# Mutating an antibody Fv against a bacterial DUF4160 domain-containing protein

Target: MKSLKHEEVDTQGGLFEMANLSPKRTGLPFVVWISPKAGARHDVRVKVSKSPKVHPSELIAIAIRPDVHEVGSNKMSAGDLAILKKWIAANYDVIVKYWDGEIECTEDAIAALKPID

Starting Fv: VH: DVQLQESGPSLVKPSQTLSLTCSVTGDSIANNFNSWIRKFPGNRLEYMGYVAFNSYTDYNPSLKSRISITRDTSKNQYYLDLNSVTTEDTATYYCANTAYLYWGQGTLVTVSA VL: DIVLTQSPATLSVTPGNSVSLSCRASQSIEDQLHWYQQKSHESPRLLIKAATERLSGIPSRFSGSGSGTDFTLSINSVETEDFGMYFCQQLDSLPYTFGGGTKLEIK

In silico complex, binder last:
């Protein structure tokens, strides 16, 4: 059974559109959020949270190149970061294409993602 | 532990292609960002680009028309090809990976007639 | 391209004294800045990642601070082994540009 949700994440007084990816879809023990670039000035990131319903201040921003690392003060455990790196490696093309707009439809991006074991 | 080592010619003539190899031991290149960086005379560093998962590449826009970075995971090596070089491409070339935590020793390539 | 301006270009110091090296970005890069040391005839060595995170094995006399556009590398009680070049690099967007470097030399 797939659980795919589009949730609004409030940042800096505005609404922000991200797709959350449940543990069942990814094989990860936490929620991953992907998005298009939209108006962002920075390069591609994903976000991580312990649950699908969180305040924006609880998300952990993760730059995925030129290495996978946290941005800002919120940090993952070393073990969680290591397993996240594996999922990013398996799905790098899709994450970047969705960010860049080559994959425009959120459903197409999510359908192209592969879980880790 | 992880080691990177550059190899290739130290002298290349203008208009030729500069080709370098990075040999990696102690870690697999398959799951890393495999980068090339060069240092010009006068201590200016320039990020050139990377090859990563599924041979995905991204390049410094200033080099995009003449650079190619490739890999061979069975040999645990990745490569730099820089086409149509000029004397302005004289530099020490470094391979580096994983948040630039590991760098090769560097190889000086001189472009001269 | 994001320009990183390092100052001063050269910093002369007597061992035992403390110094601060500046890196200024042409636009905000949040905490996406690395600091490197490069000694003569050696490869660059990553000291500080993400502006403030000292790598394992780097002496505690090295510390990084700043965010946004203004960044500082501090070396408390400089030792003779610390002399060499120091570079900052931004990781915010391609190309991942470097600063021009600060040469730390013995006074």

Binder residues carry HC (heavy chain) or LC (light chain), and all others belong to the target. Numbering is sequential along each chain.

The site centres on a target loop bearing R65, P66 and D67, which both chains touch. HC CDR-H2 also meets helical A89, Y92 and V96, while the LC reaches D43, R45 and the loop from H69 to K75.

All structures and binding changes here are computed from a model, not measured. Each variant is made from, and compared with, the template: the best design so far.

## HC N54->H

Problem: Good or bad for predicted binding: HC N54->H?

Solution: Good, and it is kept. In CDR-H2, asparagine only grazes target A89 and D93. Histidine hydrogen-bonds to the A89 backbone, suggesting that its longer reach suits this helix.

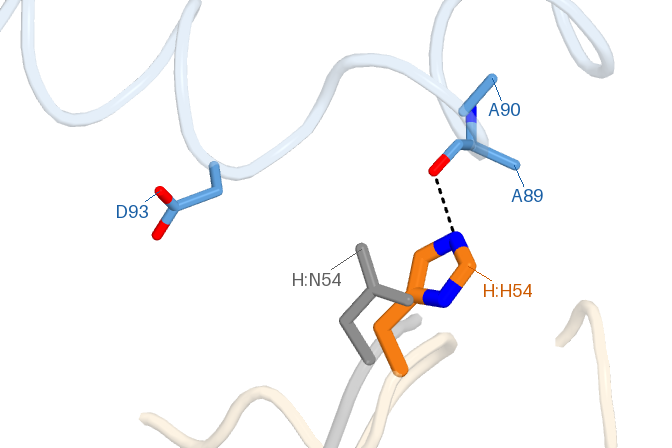
HC N54->H near target A89, A90 and D93, with the old side chain gray, the new orange and the target's residues blue. Here and below, any dashes link polar atoms that lie close in one sampled model; the text follows the consensus of the predictions, so the two can differ.

## HC A52->G

Problem: Assess whether HC A52->G is likely to gain or lose affinity.

Solution: A gain is predicted, and glycine stays. Neither residue holds a target contact from this CDR-H2 position. LC L94 newly rests against D43, but the local contacts do not explain the gain.

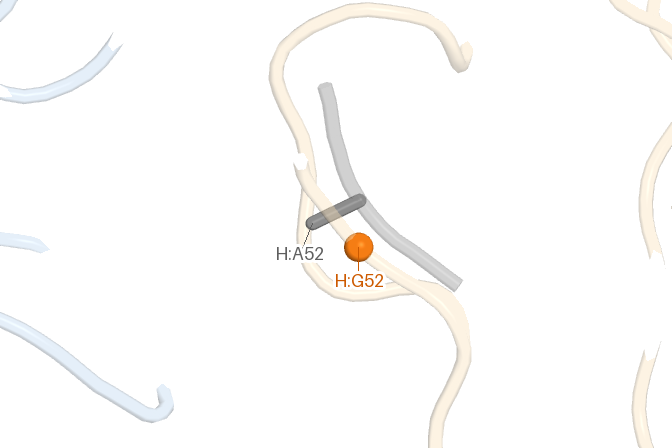
HC A52->G, with no target residue close enough to draw.

## HC Y100->T

Problem: True or false: HC Y100->T would outperform the template in modelled binding.

Solution: False, it would underperform, so tyrosine stays. The CDR-H3 ring lies against P66, whereas threonine makes no lasting contact, probably being too short. LC L94 also leaves D43.

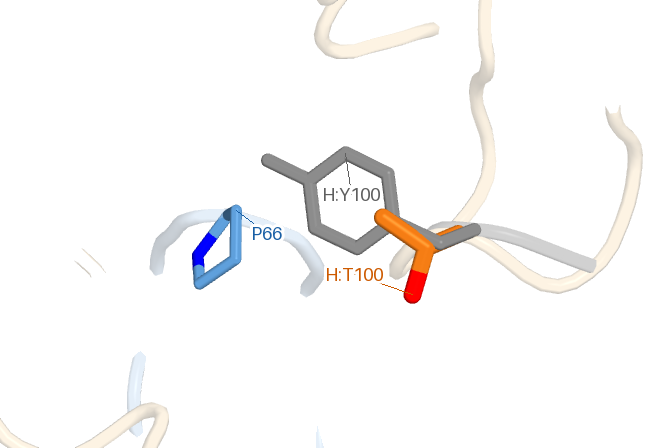
HC Y100->T beside target P66.

## HC N31->Q

Problem: Does HC N31->Q render the binder less effective?

Solution: Yes, predicted binding weakens, and the mutation is dropped. The CDR-H1 asparagine brushes A89, and the longer glutamine merely brushes K85 and A89. LC L94 loses its D43 contact, but no local cause is evident.

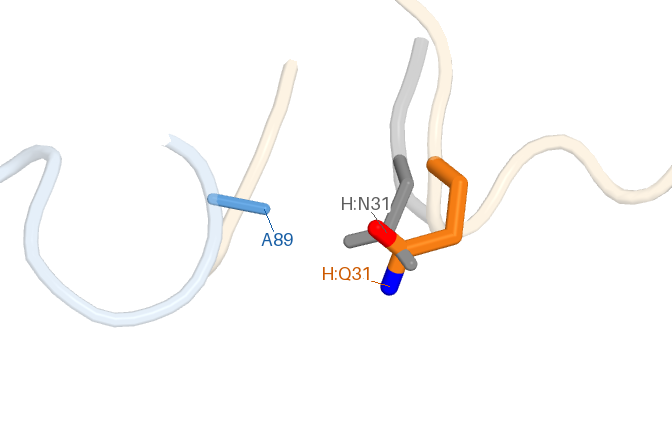
HC N31->Q near target A89.

## HC F33->H

Problem: Would swapping the template for the HC F33->H variant improve our hit?

Solution: Yes, a predicted improvement, and it becomes the template. In CDR-H1, phenylalanine touches I64, R65, P66, D67 and Y92; histidine retains only P66. HC Y56 gains a hydrogen bond to target D93, while HC Y50 loses its R65 packing and Y92 bond, and HC H54 its A89 bond. A smaller polar ring may suit this charged loop, though contacts alone do not explain the gain.

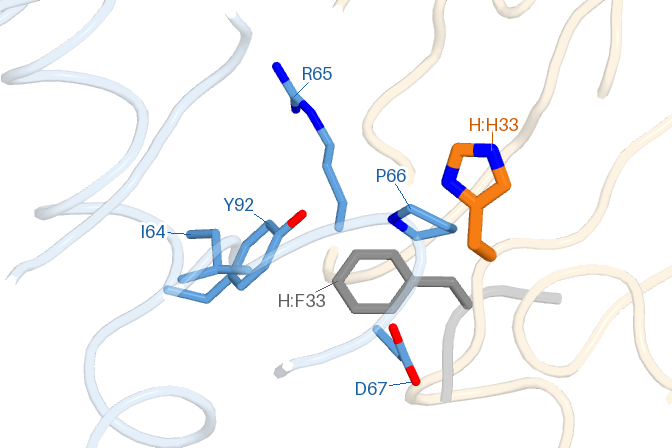
HC F33->H among target I64, R65, P66, D67 and Y92.

## HC Y100->F + LC E30->I

Problem: Is this a worse binder than the template after HC Y100->F + LC E30->I?

Solution: No, it is predicted to bind better, and both carry forward. Phenylalanine still lies against P66, so the hydroxyl seems dispensable. In CDR-L1, isoleucine gives up glutamate's salt bridge to R45 but keeps touching V71, a fitting nonpolar partner. Neither mutation can be credited alone.

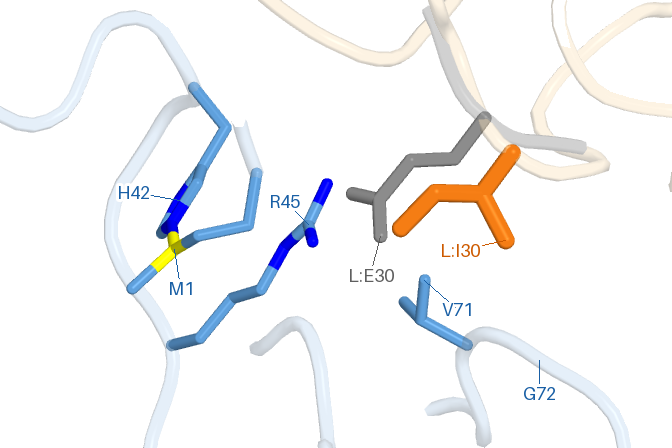
LC E30->I near target H42, R45, V71 and G72.

## HC Y56->G + LC I30->L

Problem: Good or bad for predicted binding: HC Y56->G + LC I30->L?

Solution: Bad, so neither is kept. Glycine removes the CDR-H2 ring that covers Y92 and V96 and hydrogen-bonds to target D93. Leucine preserves the V71 contact, though LC Q27 loses a bond to R41. The missing ring is the likelier cause, but it is not tested separately.

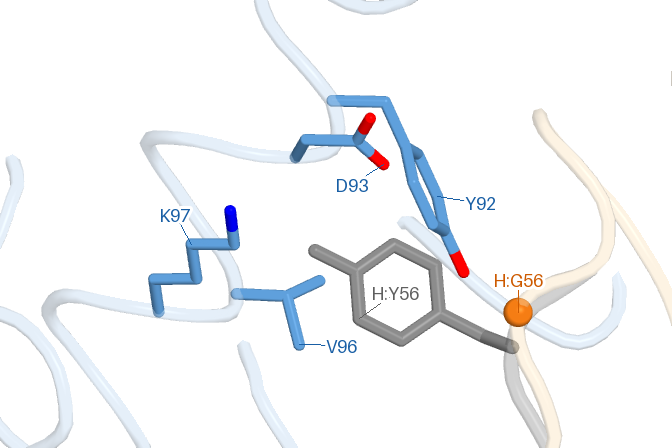
HC Y56->G facing target Y92, D93, V96 and K97.

## LC D31->Y + LC Y96->I

Problem: Assess whether LC D31->Y + LC Y96->I is likely to gain or lose affinity.

Solution: A large loss is predicted, and the template stands. In CDR-L1, tyrosine forfeits aspartate's hydrogen bond to the G72 backbone and finds no replacement. In CDR-L3, isoleucine keeps the P66 contact. The binder shifts, gaining contacts through HC N31 and HC H33 but losing the links from HC Y50 to R65, HC H54 to target D93 and HC A99 to D67. Either mutation could be responsible.

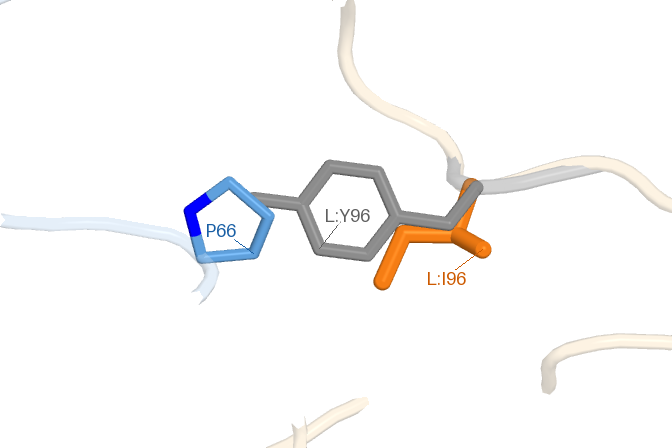
LC Y96->I beside target P66, with the old binder laid onto the new pose.

## HC F53->Y + HC Y56->W + LC S93->D

Problem: True or false: HC F53->Y + HC Y56->W + LC S93->D would outperform the template in modelled binding.

Solution: True, and all three are adopted. HC Y53 still leans on Y92 and now hydrogen-bonds to the A89 backbone. The broader HC W56 keeps tyrosine's contacts and spreads onto target D93 and K97.

In CDR-L3, LC D93 retains serine's H42 contact, adding a K37 salt bridge and a bond to the D43 backbone, despite that residue's like charge. LC Q27 and LC Y96 gain bonds to the R41 and R65 backbones, respectively. The credit cannot be divided.

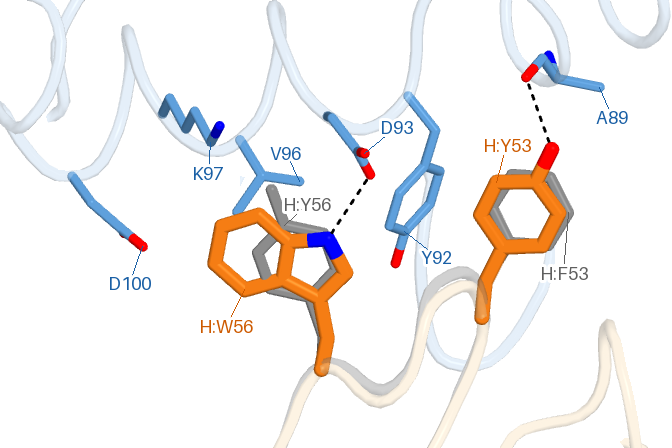
HC F53->Y + HC Y56->W against target A89, Y92, D93, V96 and K97.

## HC Y50->H + LC D93->Y

Problem: Does HC Y50->H + LC D93->Y render the binder less effective?

Solution: Yes, far less effective by prediction, so both are discarded. In CDR-H2, histidine touches R65 without tyrosine's hydrogen bond. LC Y93 lies across K37, H42 and D43 without aspartate's salt bridge or backbone bond. HC Y53 and HC W56 also lose hydrogen bonds, although HC H33 and HC H54 gain some. The new contacts apparently cannot replace the lost polar ones.

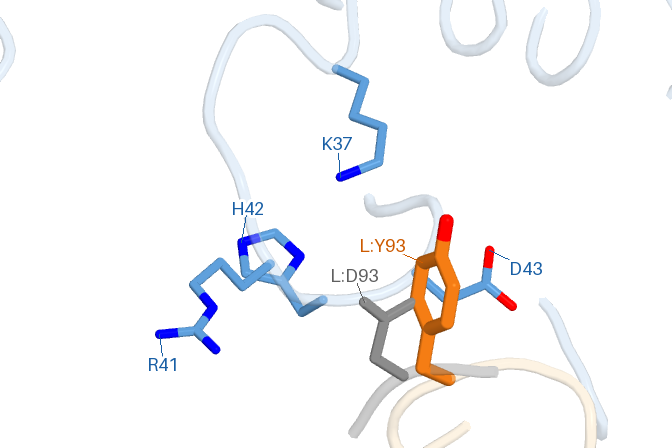
LC D93->Y among target K37, R41, H42 and D43.

## HC Y53->V

Problem: Would swapping the template for the HC Y53->V variant improve our hit?

Solution: No, the predicted change is lateral, and tyrosine remains. Valine loses the A89 backbone bond but still meets Y92, suggesting that nonpolar contact matters more here than the hydroxyl.

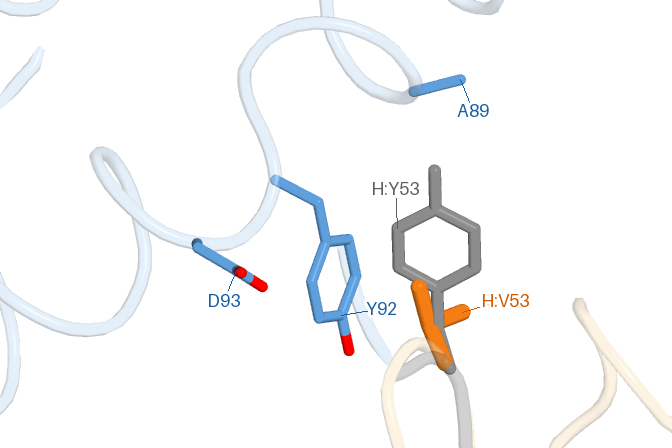
HC Y53->V near target A89, Y92 and D93.

## LC L91->Q

Problem: Is this a worse binder than the template after LC L91->Q?

Solution: No, predicted binding is about the same, and leucine stays. The CDR-L3 leucine sits against P66, which glutamine only skims. HC F100 also leaves P66, and LC Y96 loses its bonds to D43 and R65. The contacts do not explain why this costs so little.

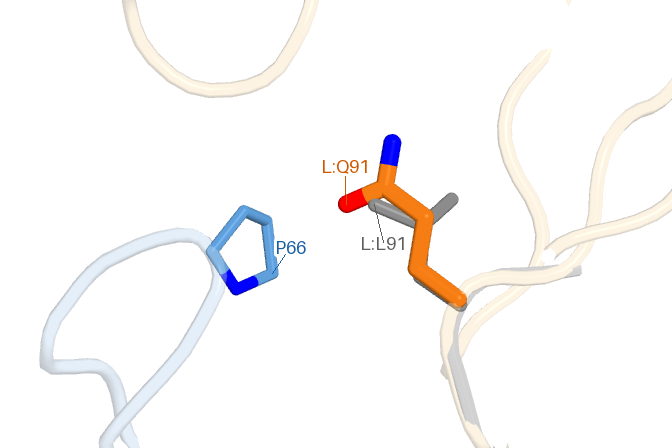
LC L91->Q beside target P66.

## LC L94->A

Problem: Good or bad for predicted binding: LC L94->A?

Solution: Bad, and it is rejected. This CDR-L3 leucine nestles against D43 and R65, while alanine holds neither. LC Y96 also loses its P66 contact and R65 backbone bond, so leucine's bulk may support its neighbour too.

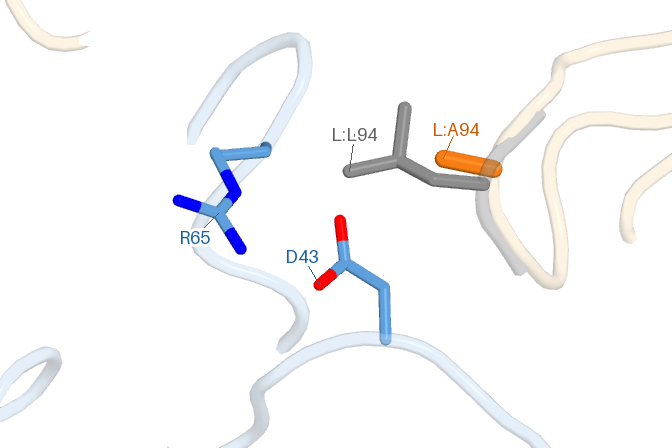
LC L94->A near target D43 and R65.

## LC D31->L + LC D93->E

Problem: Assess whether LC D31->L + LC D93->E is likely to gain or lose affinity.

Solution: It is expected to lose heavily, so both aspartates stay. Leucine touches G72 but cannot hydrogen-bond through its side chain. Glutamate keeps the charge yet only grazes R41, H42 and D43, losing the K37 bridge and backbone bond, perhaps through excess length. HC W56 and LC Y96 lose bonds too, and new contacts from HC Y50 and LC E53 evidently do not compensate. Each mutation's share is unknown.

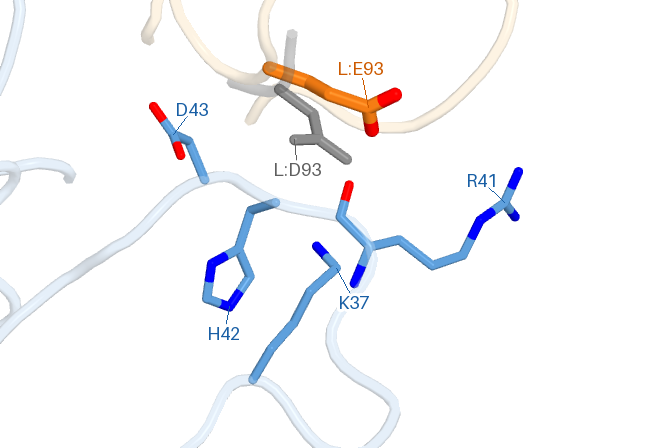
LC D93->E among target K37, R41, H42 and D43.

## LC D93->H

Problem: True or false: LC D93->H would outperform the template in modelled binding.

Solution: False, it would underperform, and aspartate remains. Histidine keeps the H42 contact but loses the K37 bridge and D43 backbone bond, while LC L94 slips off D43. A ring seems poorly shaped for bonding to this loop.

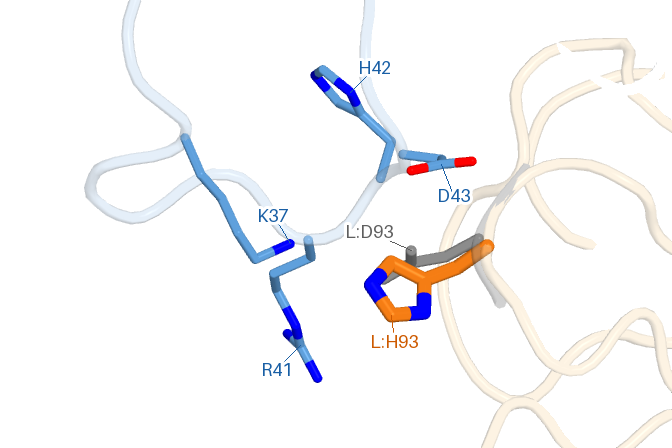
LC D93->H among target K37, R41, H42 and D43.

## HC H54->D + LC Q32->E + LC D92->G

Problem: Does HC H54->D + LC Q32->E + LC D92->G render the binder less effective?

Solution: Yes, predicted binding falls, and none is kept. HC D54 loses histidine's hydrogen bond and packing with target D93, possibly through charge repulsion. The R45 salt bridge passes from LC D92 in CDR-L3 to LC E32 in CDR-L1, which keeps glutamine's H69 and V71 contacts. LC G92 preserves the backbone bond to D43. The HC mutation is a plausible but unproven cause.

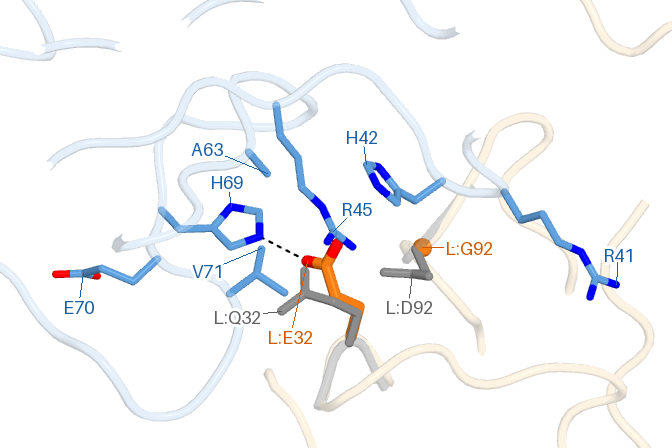
LC Q32->E + LC D92->G near target H42, R45, H69 and V71.

## LC D93->N

Problem: Would swapping the template for the LC D93->N variant improve our hit?

Solution: No, it is a lateral change by prediction, and the template stands. Asparagine loses the K37 bridge but hydrogen-bonds to the R41 and D43 backbones and touches H42 and D43, although LC L94 leaves D43. The added bond and relief from like-charge repulsion may offset the losses, suggesting that shape matters more than charge.

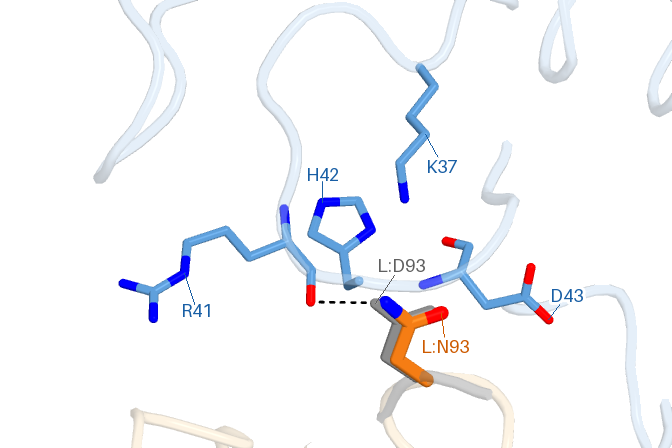
LC D93->N among target K37, R41, H42 and D43.

## What this target wants

The best design carries HC F33->H + HC A52->G + HC F53->Y + HC N54->H + HC Y56->W + HC Y100->F + LC E30->I + LC S93->D. It is predicted to bind far better than the start, with a confidently modelled interface.

Final Fv: VH: DVQLQESGPSLVKPSQTLSLTCSVTGDSIANNHNSWIRKFPGNRLEYMGYVGYHSWTDYNPSLKSRISITRDTSKNQYYLDLNSVTTEDTATYYCANTAFLYWGQGTLVTVSA VL: DIVLTQSPATLSVTPGNSVSLSCRASQSIIDQLHWYQQKSHESPRLLIKAATERLSGIPSRFSGSGSGTDFTLSINSVETEDFGMYFCQQLDDLPYTFGGGTKLEIK

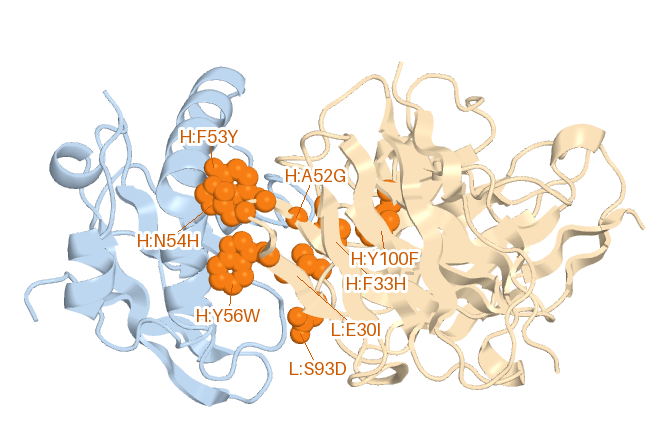
The final complex, with the target pale blue, the binder pale orange and the side chains that differ from the start as orange spheres.

On the helical face, the predictions favor a large aromatic at HC 56, histidine at HC 54 opposite target D93, and either tyrosine or valine at HC 53 against Y92. Glycine is preferred at HC 52, despite making no lasting contact.

Around R65 and P66, they favor histidine at HC 33, an aromatic at HC 100 and leucine's bulk at LC 94, while LC 91 tolerates glutamine. The loop from K37 to D43 suits a short hydrogen-bonding side chain, aspartate or asparagine, at LC 93. Isoleucine at LC 30 and the hydrogen bonds of HC Y50, LC D31 and LC Y96 also look worth keeping, though that evidence comes from combined mutations.

The predictions argue against cutting back the side chains at HC 56, HC 100 or LC 94, lengthening HC N31, enlarging LC 93 and, more tentatively, placing an acid opposite target D93.